User: The target is the CHM2A protein: MPLEFLFGRRMTPEEMLRKNQRALNKAMRDLDRERGKMEAQEKKLINDIKKMAKDGQMDAVKVMALDLVRTRRYVKKFIMMRANIQAVSLKIQTLRSVLRYRLRYFPQCSRYA
The starting minibinder is: MSSLAERLRRRGDDDDDDDYEEFEDLYDEIFEILQEIKEIIELLVSGFSDDERDEIMDEIDEFLDNFRSDL

The two are predicted to dock like this:
Amino acid sequence: MPLEFLFGRRMTPEEMLRKNQRALNKAMRDLDRERGKMEAQEKKLINDIKKMAKDGQMDAVKVMALDLVRTRRYVKKFIMMRANIQAVSLKIQTLRSVLRYRLRYFPQCSRYA
Amino acid sequence: MSSLAERLRRRGDDDDDDDYEEFEDLYDEIFEILQEIKEIIELLVSGFSDDERDEIMDEIDEFLDNFRSDL
Repeated sequence: MPLEFLFGRRMTPEEMLRKNQRALNKAMRDLDRERGKMEAQEKKLINDIKKMAKDGQMDAVKVMALDLVRTRRYVKKFIMMRANIQAVSLKIQTLRSVLRYRLRYFPQCSRYA
Repeated sequence: MSSLAERLRRRGDDDDDDDYEEFEDLYDEIFEILQEIKEIIELLVSGFSDDERDEIMDEIDEFLDNFRSDL
């Protein structure tokens, strides 16, 4: 008996692609979590600014307004990254299906011309 | 004063560089995953015709370029 079951098999390119797609999906979930944290921070900043303005603490309002601008910029960056990754992930899923079909049914198409 | 937005984009001027390190960490992780996926797909299509291989790899390169340029 070979010892492969002790060390596992070497991954095929398709298995590596599947592993990397799963890692990409986890990264998208991590993006959603971080965006949620930033959006909650944005809401908290807005409420705190309103409270400080009512209390007349305008120096604090100025500082918090700068933080709000930066927070909104990063929320926008997270949204853009998520959309780009979603588009790439869908393209990769399509390519996996095409590759599985082409390599299974038309191996002679891999011949060079 | 329009340069305020440009300074905020640059991160790492004389100010603290760690403000949203999680964004940069996730960006770097995701870009590395995408590069690995590109290499694997390039291997899988290495036996395709030049036209079909180039079409597939050009699509992947375009997405990677958009990912780098837009963020």

Expert: Nothing here has been made or measured, so every structure and binding effect is a prediction.

User: What does Y20R/F23D/I33Y do to the binder's second helix?

Expert: Predicted affinity falls steeply, and the candidate cannot be placed reliably. Originally, Y20 rests on target M38 and Y74, F23 on target Y74, K77, F78 and M81, and I33 on target N20, A23 and L24. Charging two aromatic positions and enlarging the third residue plausibly spoils this packing, though no single mutation can be blamed.

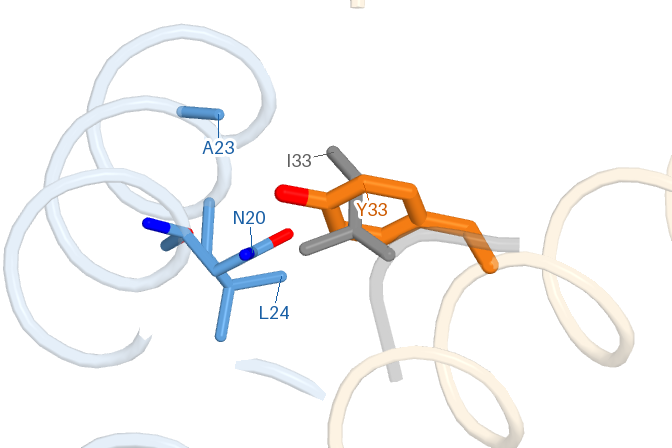
I33Y near target N20, A23 and L24, overlaid on the earlier pose, with the old side chain gray, the new orange and the target's residues blue. Dashes in these pictures mark polar contacts in a single prediction; the text follows the consensus of the predictions, so the two can differ.

User: And F23A alone?

Expert: It is expected to hurt. Alanine keeps target F78 but loses Y74, K77 and M81, and the binder shifts. A large ring seems needed to span this mostly nonpolar patch.

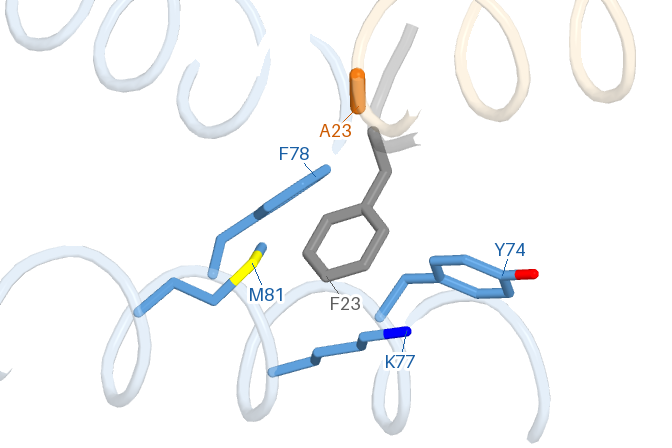
F23A with target Y74, K77, F78 and M81.

User: What about L26I/I37P in helix 2, with I56V in helix 3?

Expert: That comes out far behind in the prediction, with no dependable placement. In the parent sequence, L26 meets target D30 and L31, I37 meets target L17, N20 and I92, and I56 meets target L95. A mid-helix proline, unable to donate a backbone hydrogen bond, is a likely but unproven culprit.

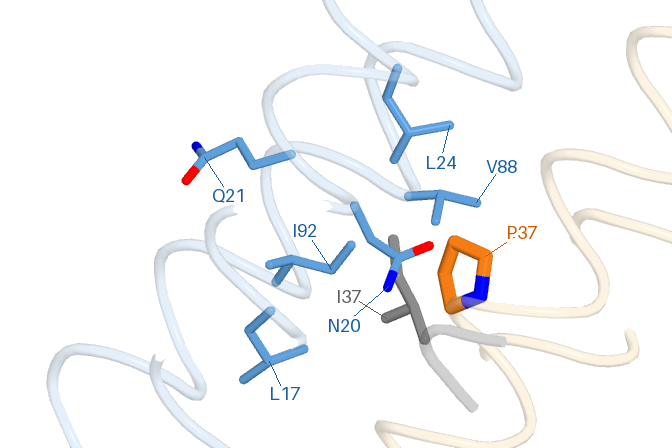
I37P among target L17, N20, L24 and I92.

User: How does Y20E fare?

Expert: It is predicted to be harmful. Glutamate still touches target Y74 and adds a backbone hydrogen bond to it, but loses target M38. In this setting, that apparently cannot replace the ring's packing.

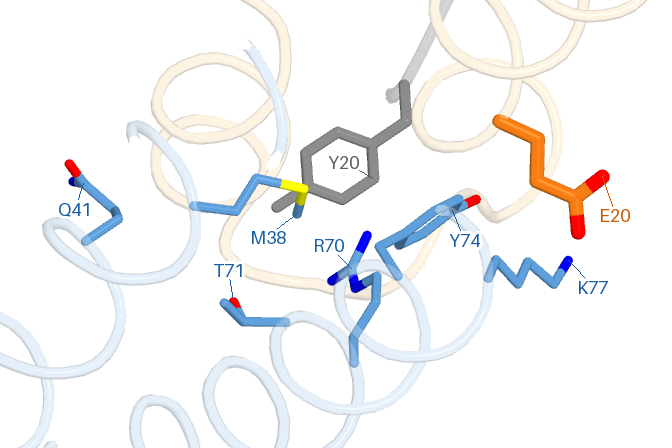
Y20E near target M38, R70 and Y74.

User: What about G47D, in the loop after helix 2?

Expert: Predicted affinity hardly moves. Glycine only grazes target S110 and R111, and aspartate only grazes target C109, so little seems at stake. Glycine stays.

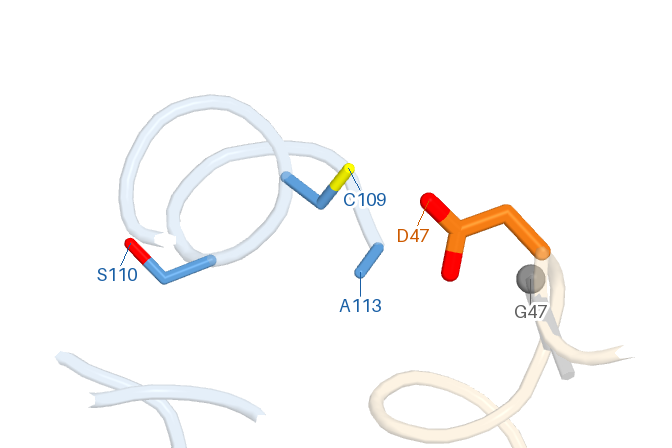
G47D beside target C109 and S110.

User: And L71M, at the binder's C-terminus?

Expert: It is predicted to be harmless, without any gain. Leucine lies against target M80 and M81, while methionine finds no lasting contact, suggesting that this terminal packing matters little. The mutation is not kept.

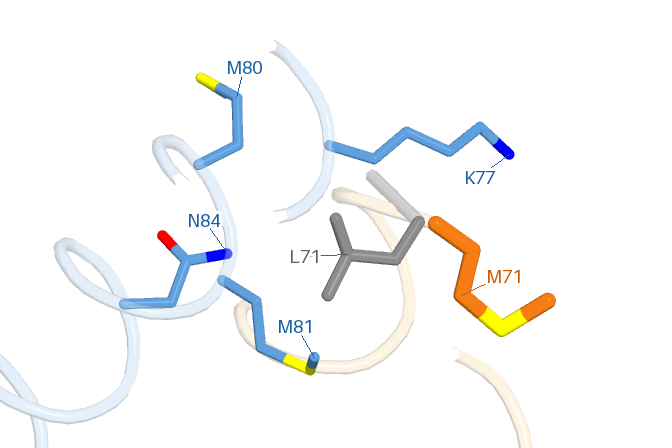
L71M near target M80 and M81.

User: What happens with I33P, midway along helix 2?

Expert: Predicted affinity falls. Proline touches the same target residues, N20, A23 and L24, while nearby contacts rearrange and binder I30 loses target A27. Helix distortion may explain the cost better than the contacts do.

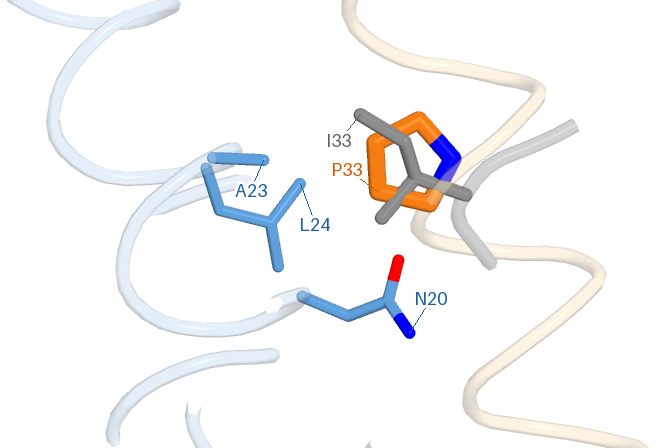
I33P with target N20, A23 and L24.

User: How about L26H?

Expert: This is expected to help, and the candidate becomes the parent sequence. Histidine keeps target L31 but no longer presses on target D30. A polar ring may suit this acidic neighborhood better than leucine. Elsewhere, binder D16 gains a salt bridge to target R70 and binder E59 loses one to target K91, so the cause is uncertain.

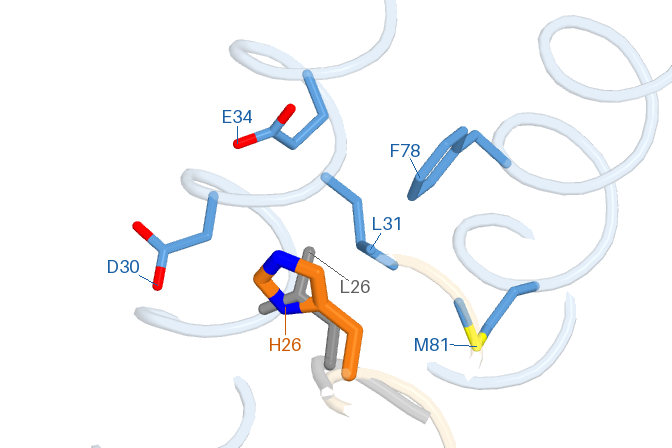
L26H near target D30, L31 and E34.

User: And I37L on that background?

Expert: The prediction is about level, so isoleucine stays. Leucine holds target N20 and I92 but releases L17 and L24, while binder L34 moves from target L24 to V88. The site appears to accommodate either aliphatic shape.

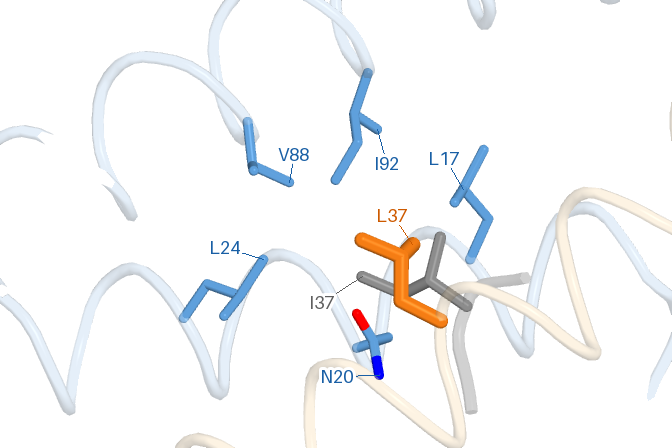
I37L among target L17, N20, L24, V88 and I92.

User: What about R11Y in helix 1, with F67M/L71I at the C-terminal end?

Expert: The combination is predicted to be very harmful. Position 11, previously without a stable partner, gains packing on target D67 and a backbone hydrogen bond to target R70. However, binder residue 67 keeps target N84 but loses M81, residue 71 trades target M81 for M80, and H26 loses target L31. Leaving M81 less covered may contribute, but the mutations' effects cannot be separated.

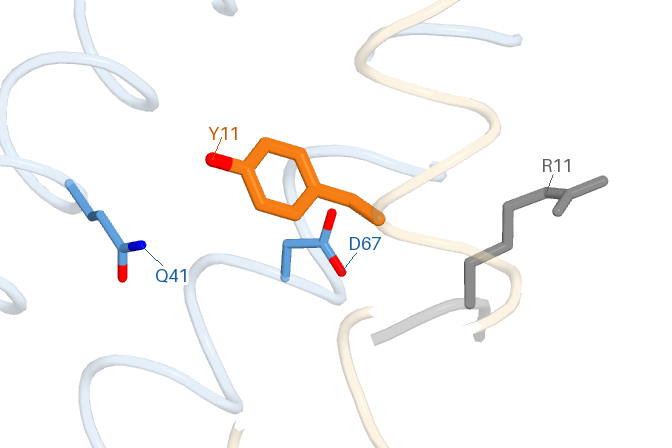
R11Y near target Q41 and D67, with the old binder overlaid on the new pose.

User: What does D70L do, near the end of helix 3?

Expert: Predicted affinity rises, and the mutation joins the parent sequence. Aspartate hydrogen-bonds to target N84, whereas leucine settles on target M80 and M81. Covering these greasy methionines probably outweighs the lost polar bond. Binder E59 also regains its salt bridge to target K91, although D16 loses its bridge to target R70.

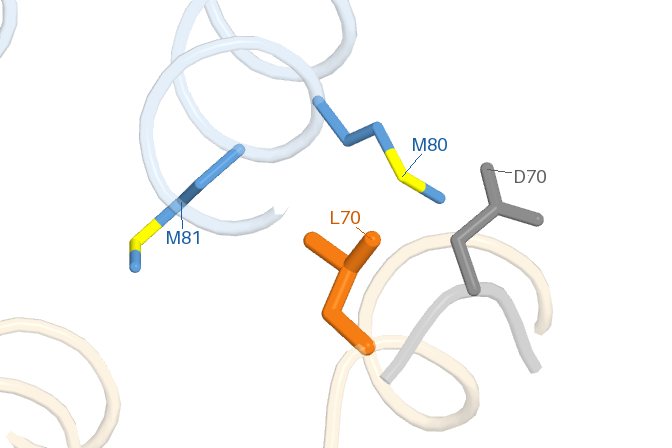
D70L beside target M80 and M81, with the old binder overlaid on the new pose.

User: How about D19P/Y20E at the start of helix 2, with F63L in helix 3?

Expert: Together they come out ahead in the prediction, and all are carried forward. Proline gives up aspartate's salt bridge to target R70 but packs against R70 and Y74, and a helix's first turn generally tolerates it. Binder E20, still touching target Y74, now pairs with R70, as does binder D18. Binder L63 keeps target V88 and K91 but loses A87. Y20E alone is unfavorable in the earlier background, so either its new surroundings suit it or the other mutations outweigh its cost.

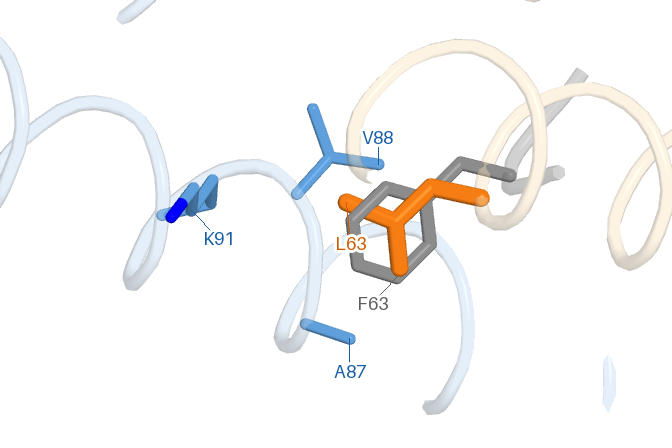
F63L with target A87, V88 and K91.

User: And E20I/H26A/L71Y?

Expert: That set is expected to hurt. Binder I20 touches target R70 and Y74 but cannot form the salt bridge. Alanine at 26 contacts target M81 in place of histidine's L31, E34 and F78. Residue 71 merely brushes target K77 either way. The lost charge pair and the lost ring are both plausible causes.

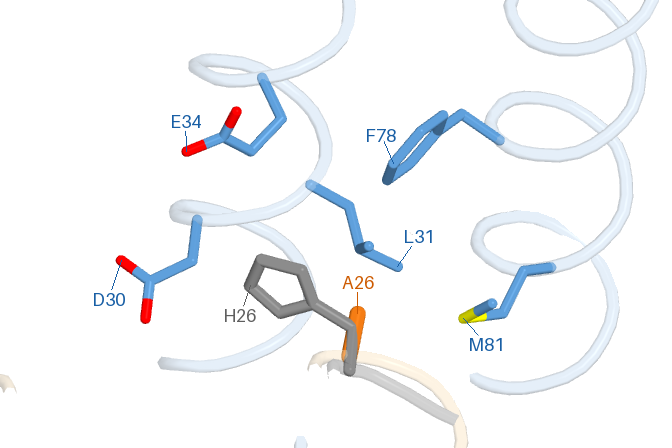
H26A near target L31, E34, F78 and M81.

User: What about I40D in helix 2, F48W in the following loop and F67H in helix 3?

Expert: They are predicted to be helpful as a group and enter the parent sequence. I40 lies on target P13, M16 and L17; aspartate keeps M16 and adds a salt bridge to K19 and a hydrogen bond to N20, while binder L44 picks up L17. Tryptophan at 48 retains target R102 and exchanges L99 for V98. Histidine at 67 stays on target M81, and the backbone hydrogen bond to target N84 passes to binder N66. The polar contacts at 40 look well matched, but no mutation can be credited individually.

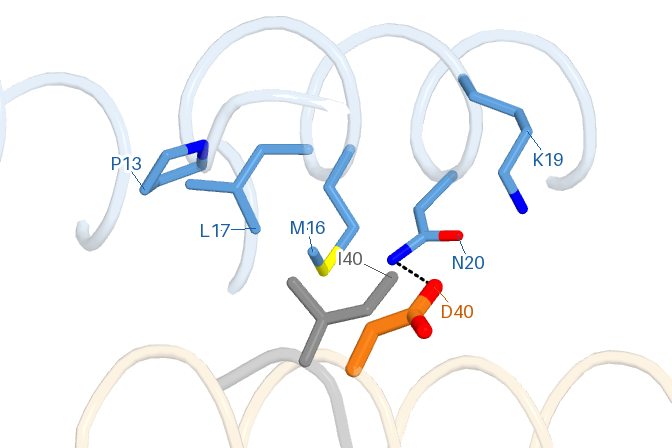
I40D near target M16, K19 and N20.

User: How does L4V fare in helix 1?

Expert: Predicted affinity is essentially unchanged, and leucine stays. It only skims target M52 and Q57, and valine has no consistent partner, so this position seems peripheral.

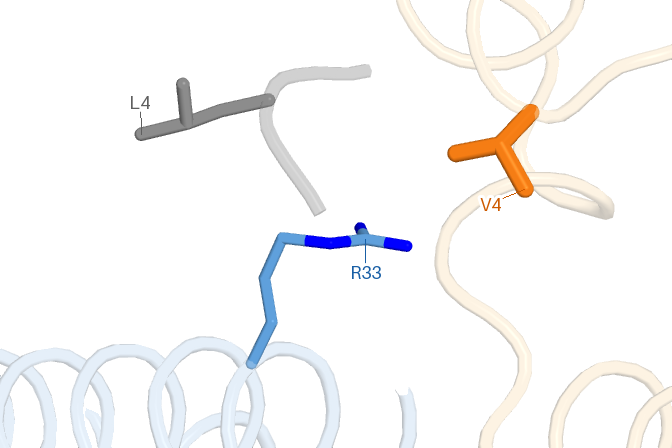
L4V with target R33, the old binder overlaid on the new pose.

User: And E22I, early in helix 2?

Expert: It is predicted to be harmless but no improvement, and is not adopted. Isoleucine packs against target E34, replacing a close approach between two negative charges. The contacts do not explain why that brings no benefit.

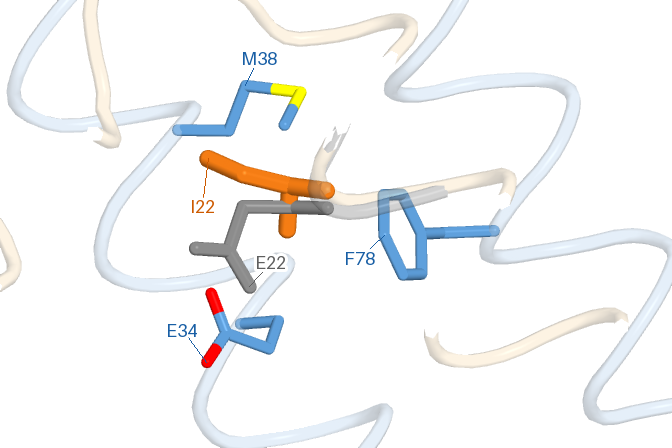
E22I near target E34, M38 and F78.

User: Which design is best overall, and what does this target want?

Expert: The best carries D19P/Y20E/L26H/I40D/F48W/L63 in place of F63, along with F67H/D70L. It is predicted to bind far better than the start, through a confidently modelled interface.
Its sequence is: MSSLAERLRRRGDDDDDDPEEEFEDHYDEIFEILQEIKEDIELLVSGWSDDERDEIMDEIDELLDNHRSLL

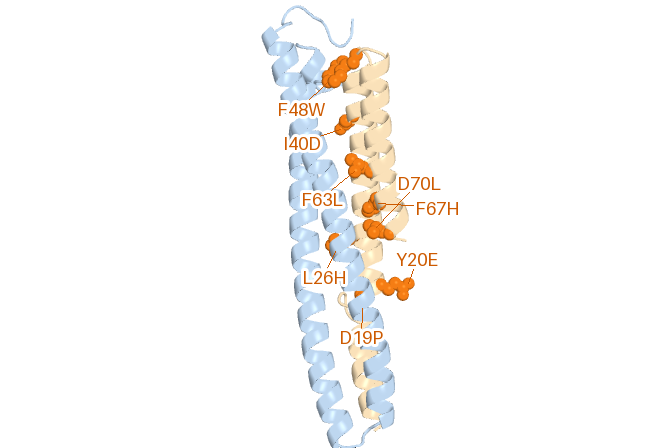
The final complex, with the target pale blue, the binder pale orange and side chains that differ from the start as orange spheres.

The predictions favor a nonpolar core along binder helices 2 and 3: a large aromatic at 23 against target Y74, F78 and M81, leucine at 70 on target M80 and M81, and isoleucine or leucine at 37 against target I92. Binder I30, L34, I56 and L63 extend this packing over target I85, V88 and L95. At binder position 26, beside the target's acidic residues, histidine is favored over leucine.

Around that core, the best model pairs binder acids with target bases: D18 and E20 with R70, E36 and D40 with K19, E52 with R102, and E59 with K91. The mutations at 20 and 40, like P19, W48, L63 and H67, have support only in combination. The predictions argue against shrinking binder F23, placing proline in the middle of helix 2, and giving up the ring at 20 without accompanying changes.